Engineer: The target is SKP1-like protein 14 from Typha, possibly just one domain of it: METSTCSKKIVQLRSSDGQLFEVDEEAAMSSEILKNMIEMGMPSPLPLYEVDATTLAMIVESWNRRLQEKRGEITEAELERWEEEELLKSKEPDGDAICVLLAANYLEDEHLIDRAGEAIAHHIKDMTVEEVRDYFEIENDFEREEEEKVFQQNAWAFH

The starting minibinder is: QKKEEFEHFLNYVSFELVYAIEKRSFKLASPHESPSGLERKEKSAKKLAKRLLKFFIKVYKEDKQ

Predicted starting complex, target first:
């Protein structure tokens, strides 16, 4: 077990748009991708080609808060409230849950994938198909034939 | 009948998310991305879509109660 007197190890991350972040190494271990890079001894900065600076800032804050919760500095309830209200903005129509989901999937952060997925599901449960398409910003052109194909390919999942 | 329509809708939403993830991945792919690297990204996107489908079905079942 590591004590609180251990020097803090820092990893440097580079976002897709080039911004540098200095992150507690233990906090970055929430990402399986970063954990693997760190364990392999890859040199800093560790590049994140699919996460821009705005999204990475939110994710780094989530890692820091999860570490605080692990250390008893905040409660689980305080962490969950922050995740819902500030990270995912679950009560707002155009919250950040999709952005977090995509970044978390790239980073292989299972906690954030689950939290964002749950928030999205609750957000869209009463929407029409057109409202969902607007929410995900999906173009409707060229997609009728592919929608049919996806339905046929995935029909087994519903039977 | 409402259950079947909702599940059909969830399948389309899952497809839309997979498509969005793949489109983003192509835009941000390394110039030297290997064929196995691209295959891994596609597998990850499909896995995510299936996880989201399970979340959507779970919420639907809770709403029905």
């Amino acid at each position: 077990m590591e004590t609180s007197t251990c020097s803090k190890k820092i990893v440097q991350l580079r976002s897709s748009d080039g911004q540098l972040f200095e992150v507690d190494e233990e906090a970055a271990m929430s990402s399986e991708i970063l954990k693997n890079m760190i364990e392999m001894g890859m040199p800093s900065p560790l590049p994140l080609y699919e996460v821009d600076a705005t999204t990475l800032a939110m994710i780094v804050e989530s890692w820091n808060r999860r570490l605080q919760e692990k250390r008893g500095e905040i409660t689980e309830a305080e962490l969950e409230r922050w995740e819902e209200e500030e990270l995912l903005k679950s009560k707002e129509p155009d919250g950040d849950a999709i952005c977090v989901l995509l970044a978390a999937n790239y980073l292989e952060d299972e906690h954030l994938i689950d939290r964002a997925g749950e928030a999205i599901a609750h957000h869209i449960k009463d929407m029409t198909v057109e409202e969902v398409r607007d929410y995900f910003e999906i173009e409707n052109d060229f997609e009728r034939e592919e929608e049919e194909k996806v339905f046929q390919q995935n029909a087994w999942a519903f039977h | 009948q409402k259950k079947e329509e909702f599940e059909h809708f969830l399948n389309y939403v899952s497809f839309e998310l997979v498509y969005a993830i793949e489109k983003r991945s192509f835009k941000l792919a390394s110039p030297h991305e290997s064929p196995s690297g691209l295959e891994r990204k596609e597998k990850s996107a499909k896995k995510l879509a299936k996880r989201l489908l399970k979340f959507f079905i779970k919420v639907y079942k809770e709403d029905k109660q």

Analyst: None of these binders has been made or tested, so all structures and binding effects are predictions.

Engineer: The first variant puts glutamate in place of the binder's Leu17 and proline in place of Arg51, neither of which has a reliably modelled contact. Does that bring stronger binding?

Analyst: No, predicted binding weakens. The binder has no convincing placement before or after, so contacts can't explain it. Proline may disrupt the second helix, but the substitutions aren't separated.

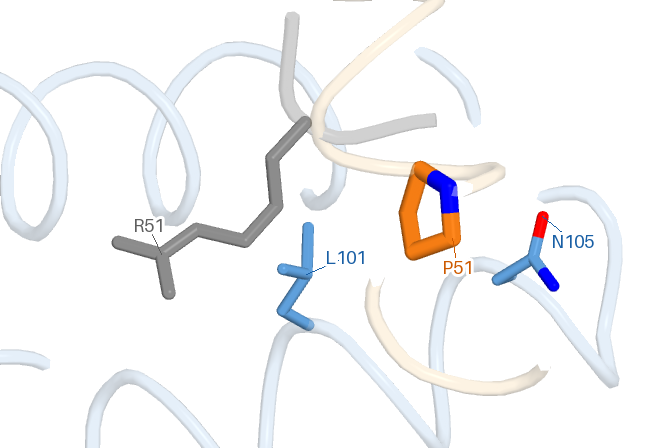
Proline in place of Arg51 near target Leu101 and Asn105, with the old binder overlaid on the new pose, the old side chain gray, the new orange and target residues blue. Throughout, dashed lines are the polar contacts of just the one model drawn; the description keeps to bonds found in a majority of the models.

Engineer: Does arginine in place of Tyr19, in the first helix and with no known partner, leave affinity intact?

Analyst: Yes, predicted affinity is intact, though the docking remains uncertain. We keep the starting sequence.

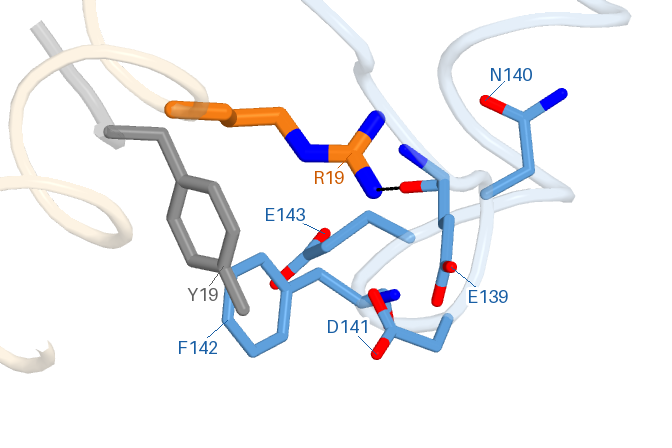
Arginine in place of Tyr19, with target residues Glu139 through Glu143.

Engineer: What does glutamine do in place of Val59, a second-helix residue whose contacts are also unresolved?

Analyst: It weakens predicted binding. Losing a nonpolar side chain may matter, but there is no dependable structure to check that against.

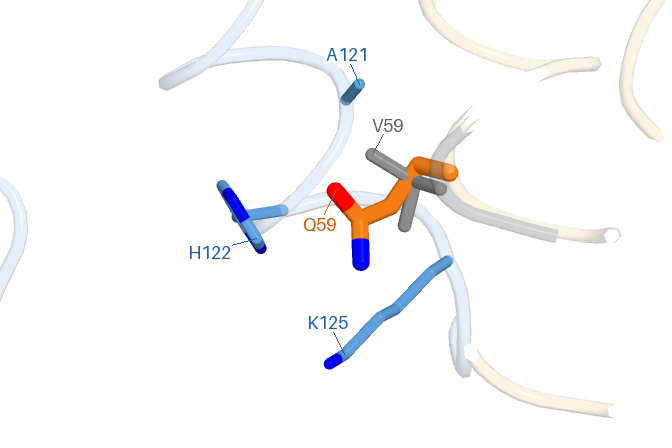
Glutamine in place of Val59, with target Ala121, His122 and Lys125.

Engineer: Would aspartate in place of Glu16 and asparagine in place of Asp63 make the binder better? Neither has an established contact.

Analyst: Probably not; the prediction looks unchanged. These modest changes, one per helix, leave the binder's position unsettled.

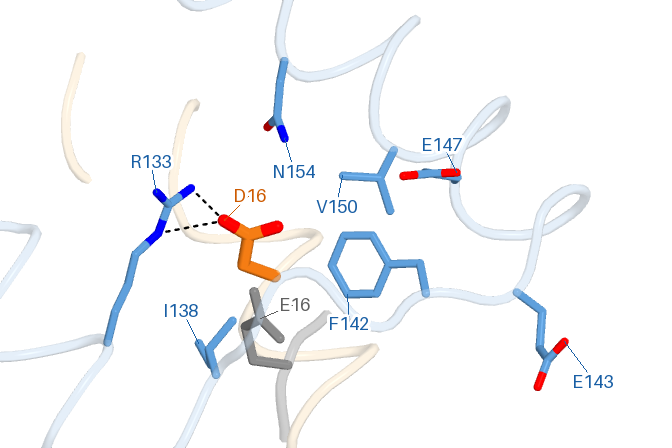
Aspartate in place of Glu16, with target residues including Arg133, Ile138 and Phe142.

Engineer: Does valine in place of Phe9, with lysine in place of Glu62, strengthen binding? Their partners are unknown too.

Analyst: No, predicted binding matches the start, still without a trustworthy pose.

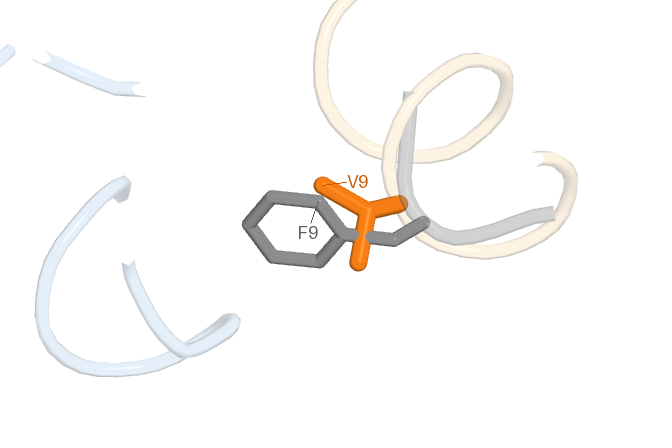
Valine in place of Phe9, with the old binder overlaid on the new pose and no target residue near enough to draw.

Engineer: Do histidine in place of Phe9 and arginine in place of Phe15 leave affinity intact? Neither first-helix ring has a defined contact.

Analyst: No, predicted affinity actually increases, and this becomes the working design. The binder now docks credibly. His9 hydrogen-bonds to the backbone of the target's Met127, and Arg15 forms a salt bridge with its Glu148. Such polar pairings may help define one orientation, though neither substitution can take sole credit.

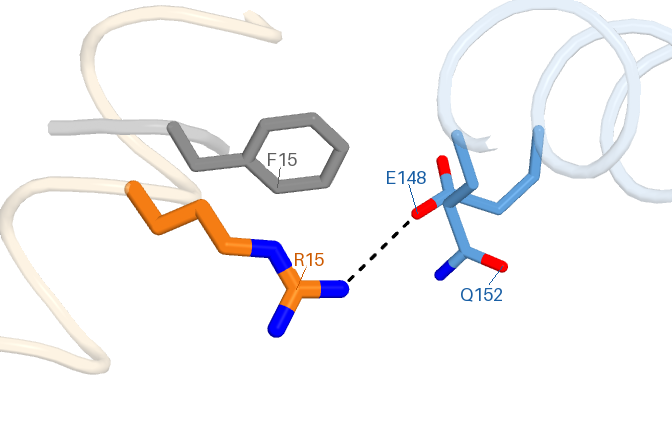
Arginine in place of Phe15, with target Glu148 and Gln152 and the old binder overlaid on the new pose.

Engineer: What about valine in place of Glu22, which has no persistent target contact, and tyrosine in place of Phe56, which rests on the target's Ile124?

Analyst: They strengthen predicted binding, and both carry forward. Val22 still has no regular partner, Tyr56 stays on Ile124, and the binder's His9 gains contact with the target's Thr128. The largely unchanged contacts don't reveal which substitution helps.

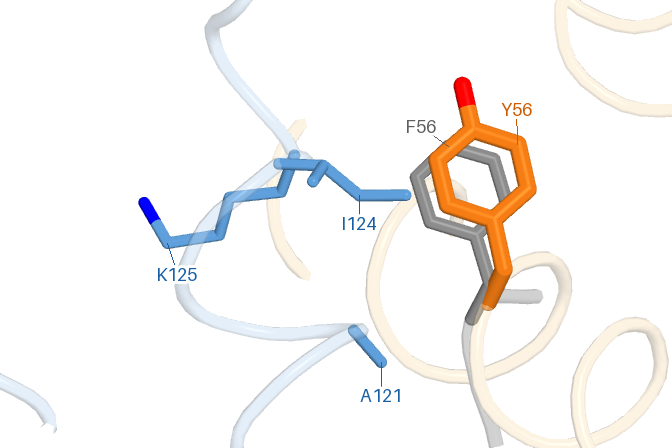
Tyrosine in place of Phe56, with target Ala121, Ile124 and Lys125.

Engineer: Tyr19 now lies against the target's Ile138, Arg144 and Glu147. Would glutamate in its place be better?

Analyst: Probably not; it looks worse in the prediction. Glu19 holds no lasting contact, and the binder loses the His9 hydrogen bond and Arg15 salt bridge. An acid plausibly suits this already acidic stretch of the target poorly.

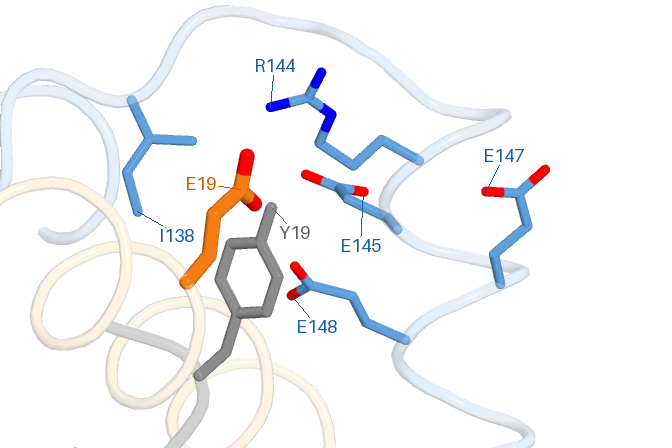
Glutamate in place of Tyr19, with target Ile138, Arg144, Glu145, Glu147 and Glu148.

Engineer: Leu48, in the second helix, sits against the target's Leu101 and Asn105. Does lysine in its place give stronger binding?

Analyst: No, predicted binding weakens sharply, and the binder loses its defined placement. The likely cost is putting a charge where leucine covers a nonpolar target side chain.

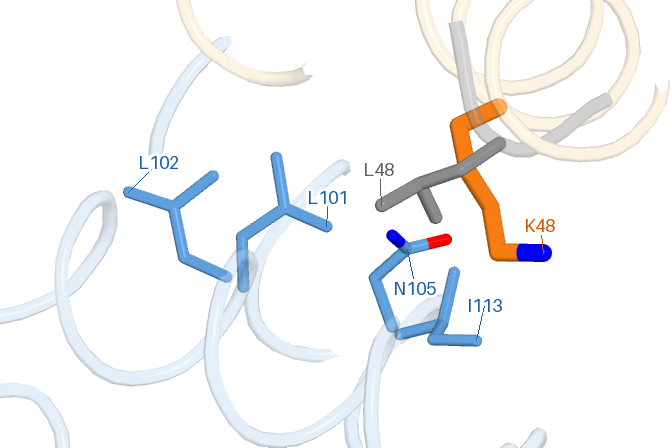
Lysine in place of Leu48, with target Leu101, Leu102, Asn105 and Ile113.

Engineer: Do lysine in place of Leu17 and phenylalanine in place of Tyr19 preserve affinity? The leucine contacts the target's Ile124 and Phe136, the tyrosine its Ile138, Arg144 and Glu147.

Analyst: No, predicted affinity drops steeply, and no reliable pose survives. I suspect the charge against that greasy pair more than the lost hydroxyl, but this variant can't distinguish them.

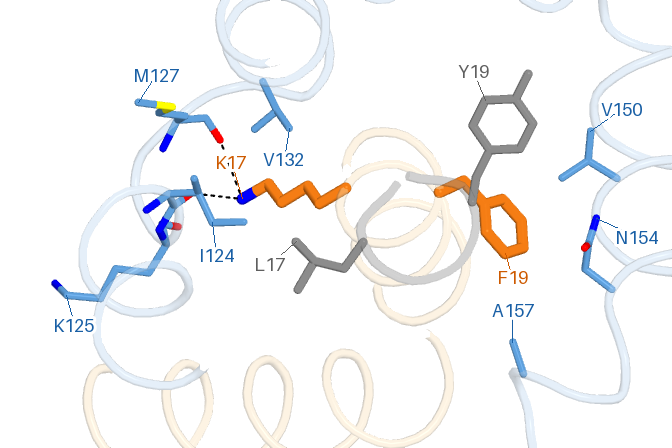
Lysine in place of Leu17 and phenylalanine in place of Tyr19, with target residues including Ile124, Met127 and Val132.

Engineer: Glu16 forms salt bridges with the target's Arg133 and Arg144. What does aspartate in its place do, together with leucine in place of Tyr19, the residue on the target's Ile138, Arg144 and Glu147?

Analyst: The pair weakens predicted binding. Asp16 keeps the Arg133 bridge and touches Ile138, while Leu19 meets Ile138 and Phe142. The binder's Arg24 gains a bridge to the target's Glu137, but neither shorter side chain reaches Arg144, which may contribute to the loss.

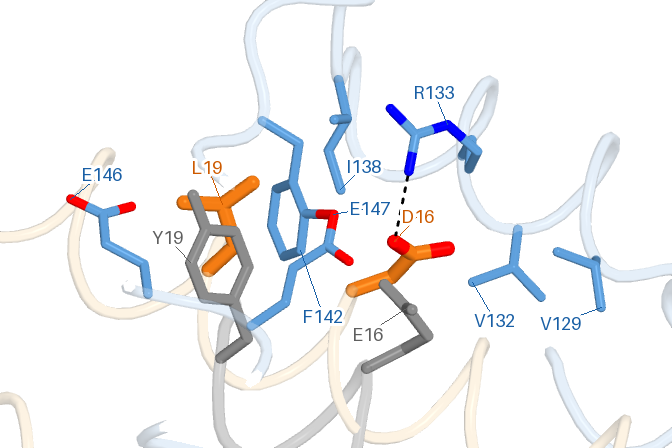
Aspartate in place of Glu16 and leucine in place of Tyr19, with target residues including Arg133, Ile138 and Phe142.

Engineer: Would glycine in place of Ala29 and tyrosine in place of Arg51 help? The loop alanine just grazes the target's Glu50, while the arginine bridges its Glu110 and Asp114 and leans on Ile113.

Analyst: Probably not; the prediction looks far worse, with the docking now uncertain. Tyrosine can't offer those acids a positive charge, which seems the likelier cause, although glycine may also loosen the loop.

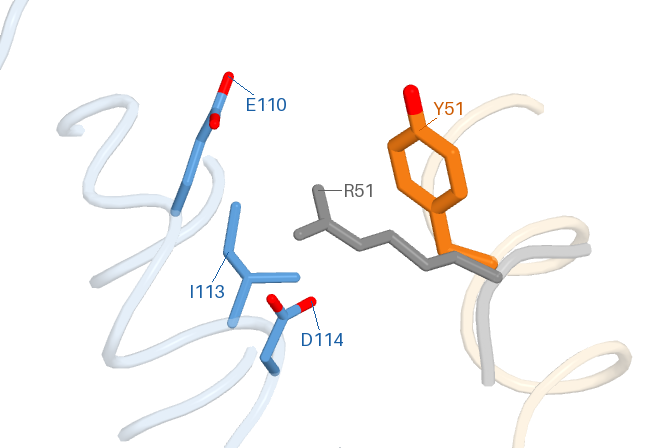
Tyrosine in place of Arg51, with target Glu110, Ile113 and Asp114.

Engineer: His9 hydrogen-bonds to the target's Met127 backbone and touches Thr128. Does tyrosine in its place bind more strongly?

Analyst: No, predicted binding is much weaker. Tyr9 retains the hydrogen bond but rests on Val129 instead, the binder shifts, and its Arg15 loses the bridge to the target's Glu148. The longer ring may satisfy that bond only by displacing the helix.

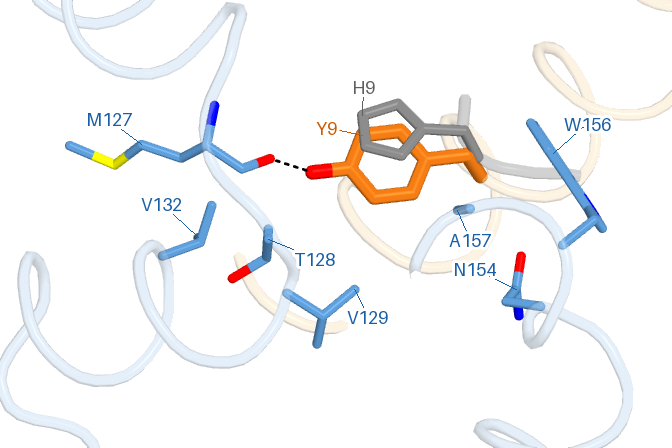
Tyrosine in place of His9, with target residues including Met127, Thr128 and Val129 and the old binder overlaid on the new pose.

Engineer: Does affinity survive alanine in place of Ser25, which brushes the target's Leu102, and leucine in place of Tyr56, which sits on its Ile124?

Analyst: No, predicted affinity falls a long way. Ala25 has no stable contact, while Leu56 touches Ala121 and Ile124. The binder's Leu52 and Lys58 pick up the target's Leu101 and Glu118, but its His9, Val13 and Leu28 lose their packing on Thr128, Val132 and Leu102. Removing the ring may change how the helices seat, though Ala25 could contribute.

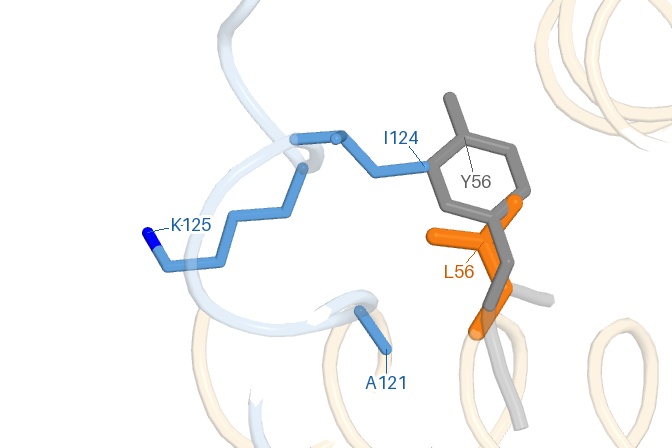
Leucine in place of Tyr56, with target Ala121, Ile124 and Lys125.

Engineer: What does leucine do in place of Phe26, a first-helix residue with no consistent target contact?

Analyst: It strengthens predicted binding and joins the working design. Leu26 has no steady partner either, but the binder's Lys41 now reaches the target's Glu50. The benefit may be indirect, through the binder's own packing.

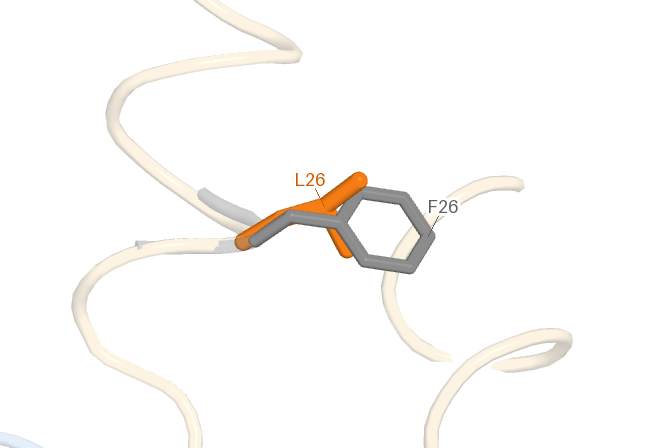
Leucine in place of Phe26, with no target residue near enough to draw.

Engineer: Would isoleucine in place of Glu16 and threonine in place of Phe55 improve it? The glutamate now pairs with the target's Arg133, and the ring covers its Asp114, Gly117 and Glu118.

Analyst: Probably, yes; the prediction improves and both are kept. Ile16 gives up the salt bridge and nestles against Val132, while Thr55 touches only Glu118. Nonpolar packing may outweigh that bridge, and a small polar residue may suit the acidic patch better than a ring. Either could be responsible.

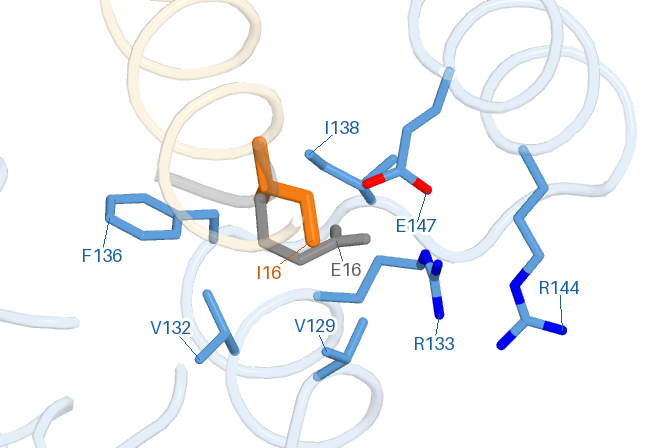
Isoleucine in place of Glu16, with target residues including Val132, Arg133 and Phe136.

Engineer: Does leucine in place of Lys23, which has no regular target partner, strengthen binding alongside phenylalanine in place of Tyr56, still on the target's Ile124?

Analyst: No, predicted binding weakens. Leu23 finds no partner, and Phe56 spreads over Ala121, Ile124 and Lys125. The binder's Leu53 gains the target's Phe158, but its His9 and Leu28 lose Thr128 and Glu50. Both comparisons with phenylalanine favor tyrosine at 56, but each includes a second substitution.

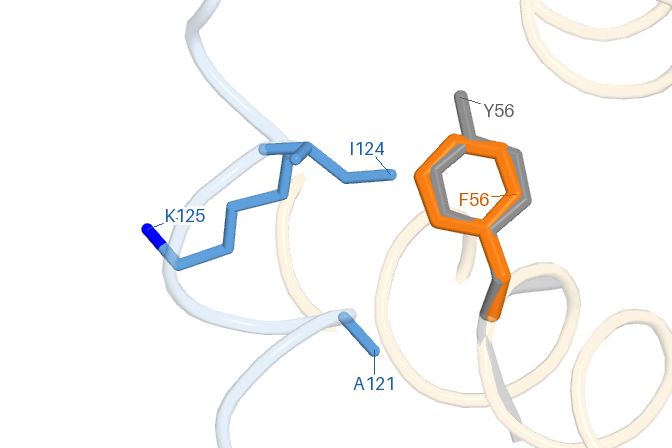
Phenylalanine in place of Tyr56, with target Ala121, Ile124 and Lys125.

Engineer: Do isoleucine in place of Leu17 and arginine in place of Tyr19 leave affinity intact? The leucine touches the target's Ile124 and Phe136, the tyrosine now only its Ile138.

Analyst: Yes, predicted affinity is intact, and the working design stands. Ile17 keeps Phe136 but loses Ile124, Arg19 bridges Asp141 and lies on Phe142, and the binder's Ile16 also reaches Phe136. Position 17 stays nonpolar, and the gains may offset the losses.

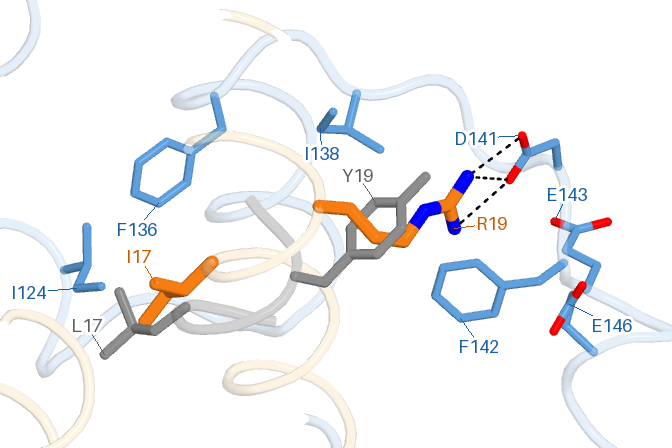
Arginine in place of Tyr19 and isoleucine in place of Leu17, with target residues including Ile124, Phe136, Asp141 and Phe142.

Engineer: What do glutamine in place of Tyr19 and asparagine in place of Asp63 do? The tyrosine touches the target's Ile138, and the aspartate bridges its Lys125 while sitting close to the like-charged Asp126.

Analyst: Nothing notable; predicted binding holds steady, so neither is kept. Gln19 still touches Ile138, and Asn63 rests on Lys125 and hydrogen-bonds to Asp126. The binder's His9 and Tyr56 add contacts with the target's Val129 and Ala121. Losing both an attraction and a repulsion at 63 may roughly cancel out.

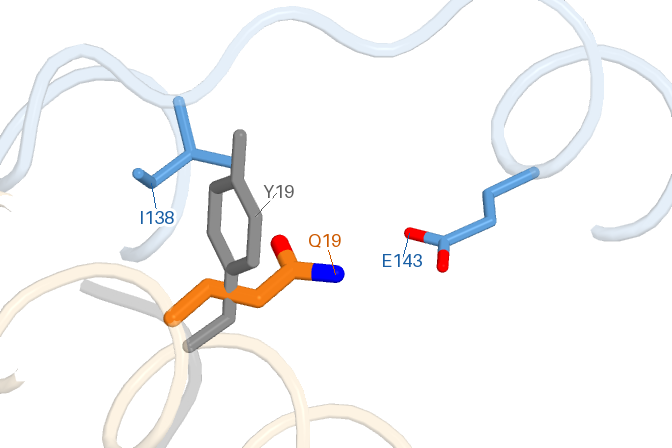
Glutamine in place of Tyr19, with target Ile138 and Glu143 and the old binder overlaid on the new pose.

Engineer: Which design is best overall?

Analyst: The one carrying His9, Arg15, Ile16, Val22, Leu26, Thr55 and Tyr56. It has a confidently modelled interface and far better predicted binding than the start: QKKEEFEHHLNYVSRILVYAIVKRSLKLASPHESPSGLERKEKSAKKLAKRLLKTYIKVYKEDKQ

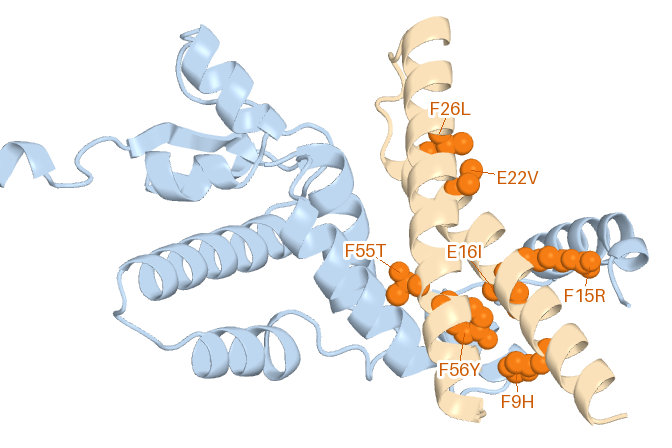
The final complex, with the target pale blue, the binder pale orange and side chains differing from the start as orange spheres.

Engineer: What does this target want from a binder?

Analyst: The predictions favor nonpolar side chains along both helices. The binder's Val13 and Ile16 meet the target's Val132, Leu17 and Ala20 its Phe136, Leu48 its Leu101, and Leu52 its Ile120. Tyrosine appears preferable at 56, against the target's Ile124, and Val59 lies on its Ala121, His122 and Lys125.

They also favor well-placed polar groups: the binder's Arg51 between the target's Glu110 and Asp114, Lys41 by its Glu50, Thr55 by its Glu118, and histidine rather than tyrosine at 9, by its Thr128. The binder's Arg15 ends up against the target's Phe151 and Phe158, so its early salt bridge may be dispensable.

They argue against lysine at binder position 48 and glutamine at 59. Glutamate at 19 also fares badly, although arginine and glutamine seem tolerated there. On evidence from paired substitutions only, they also discourage a charge at 17, replacing Arg51, or removing the ring at 56.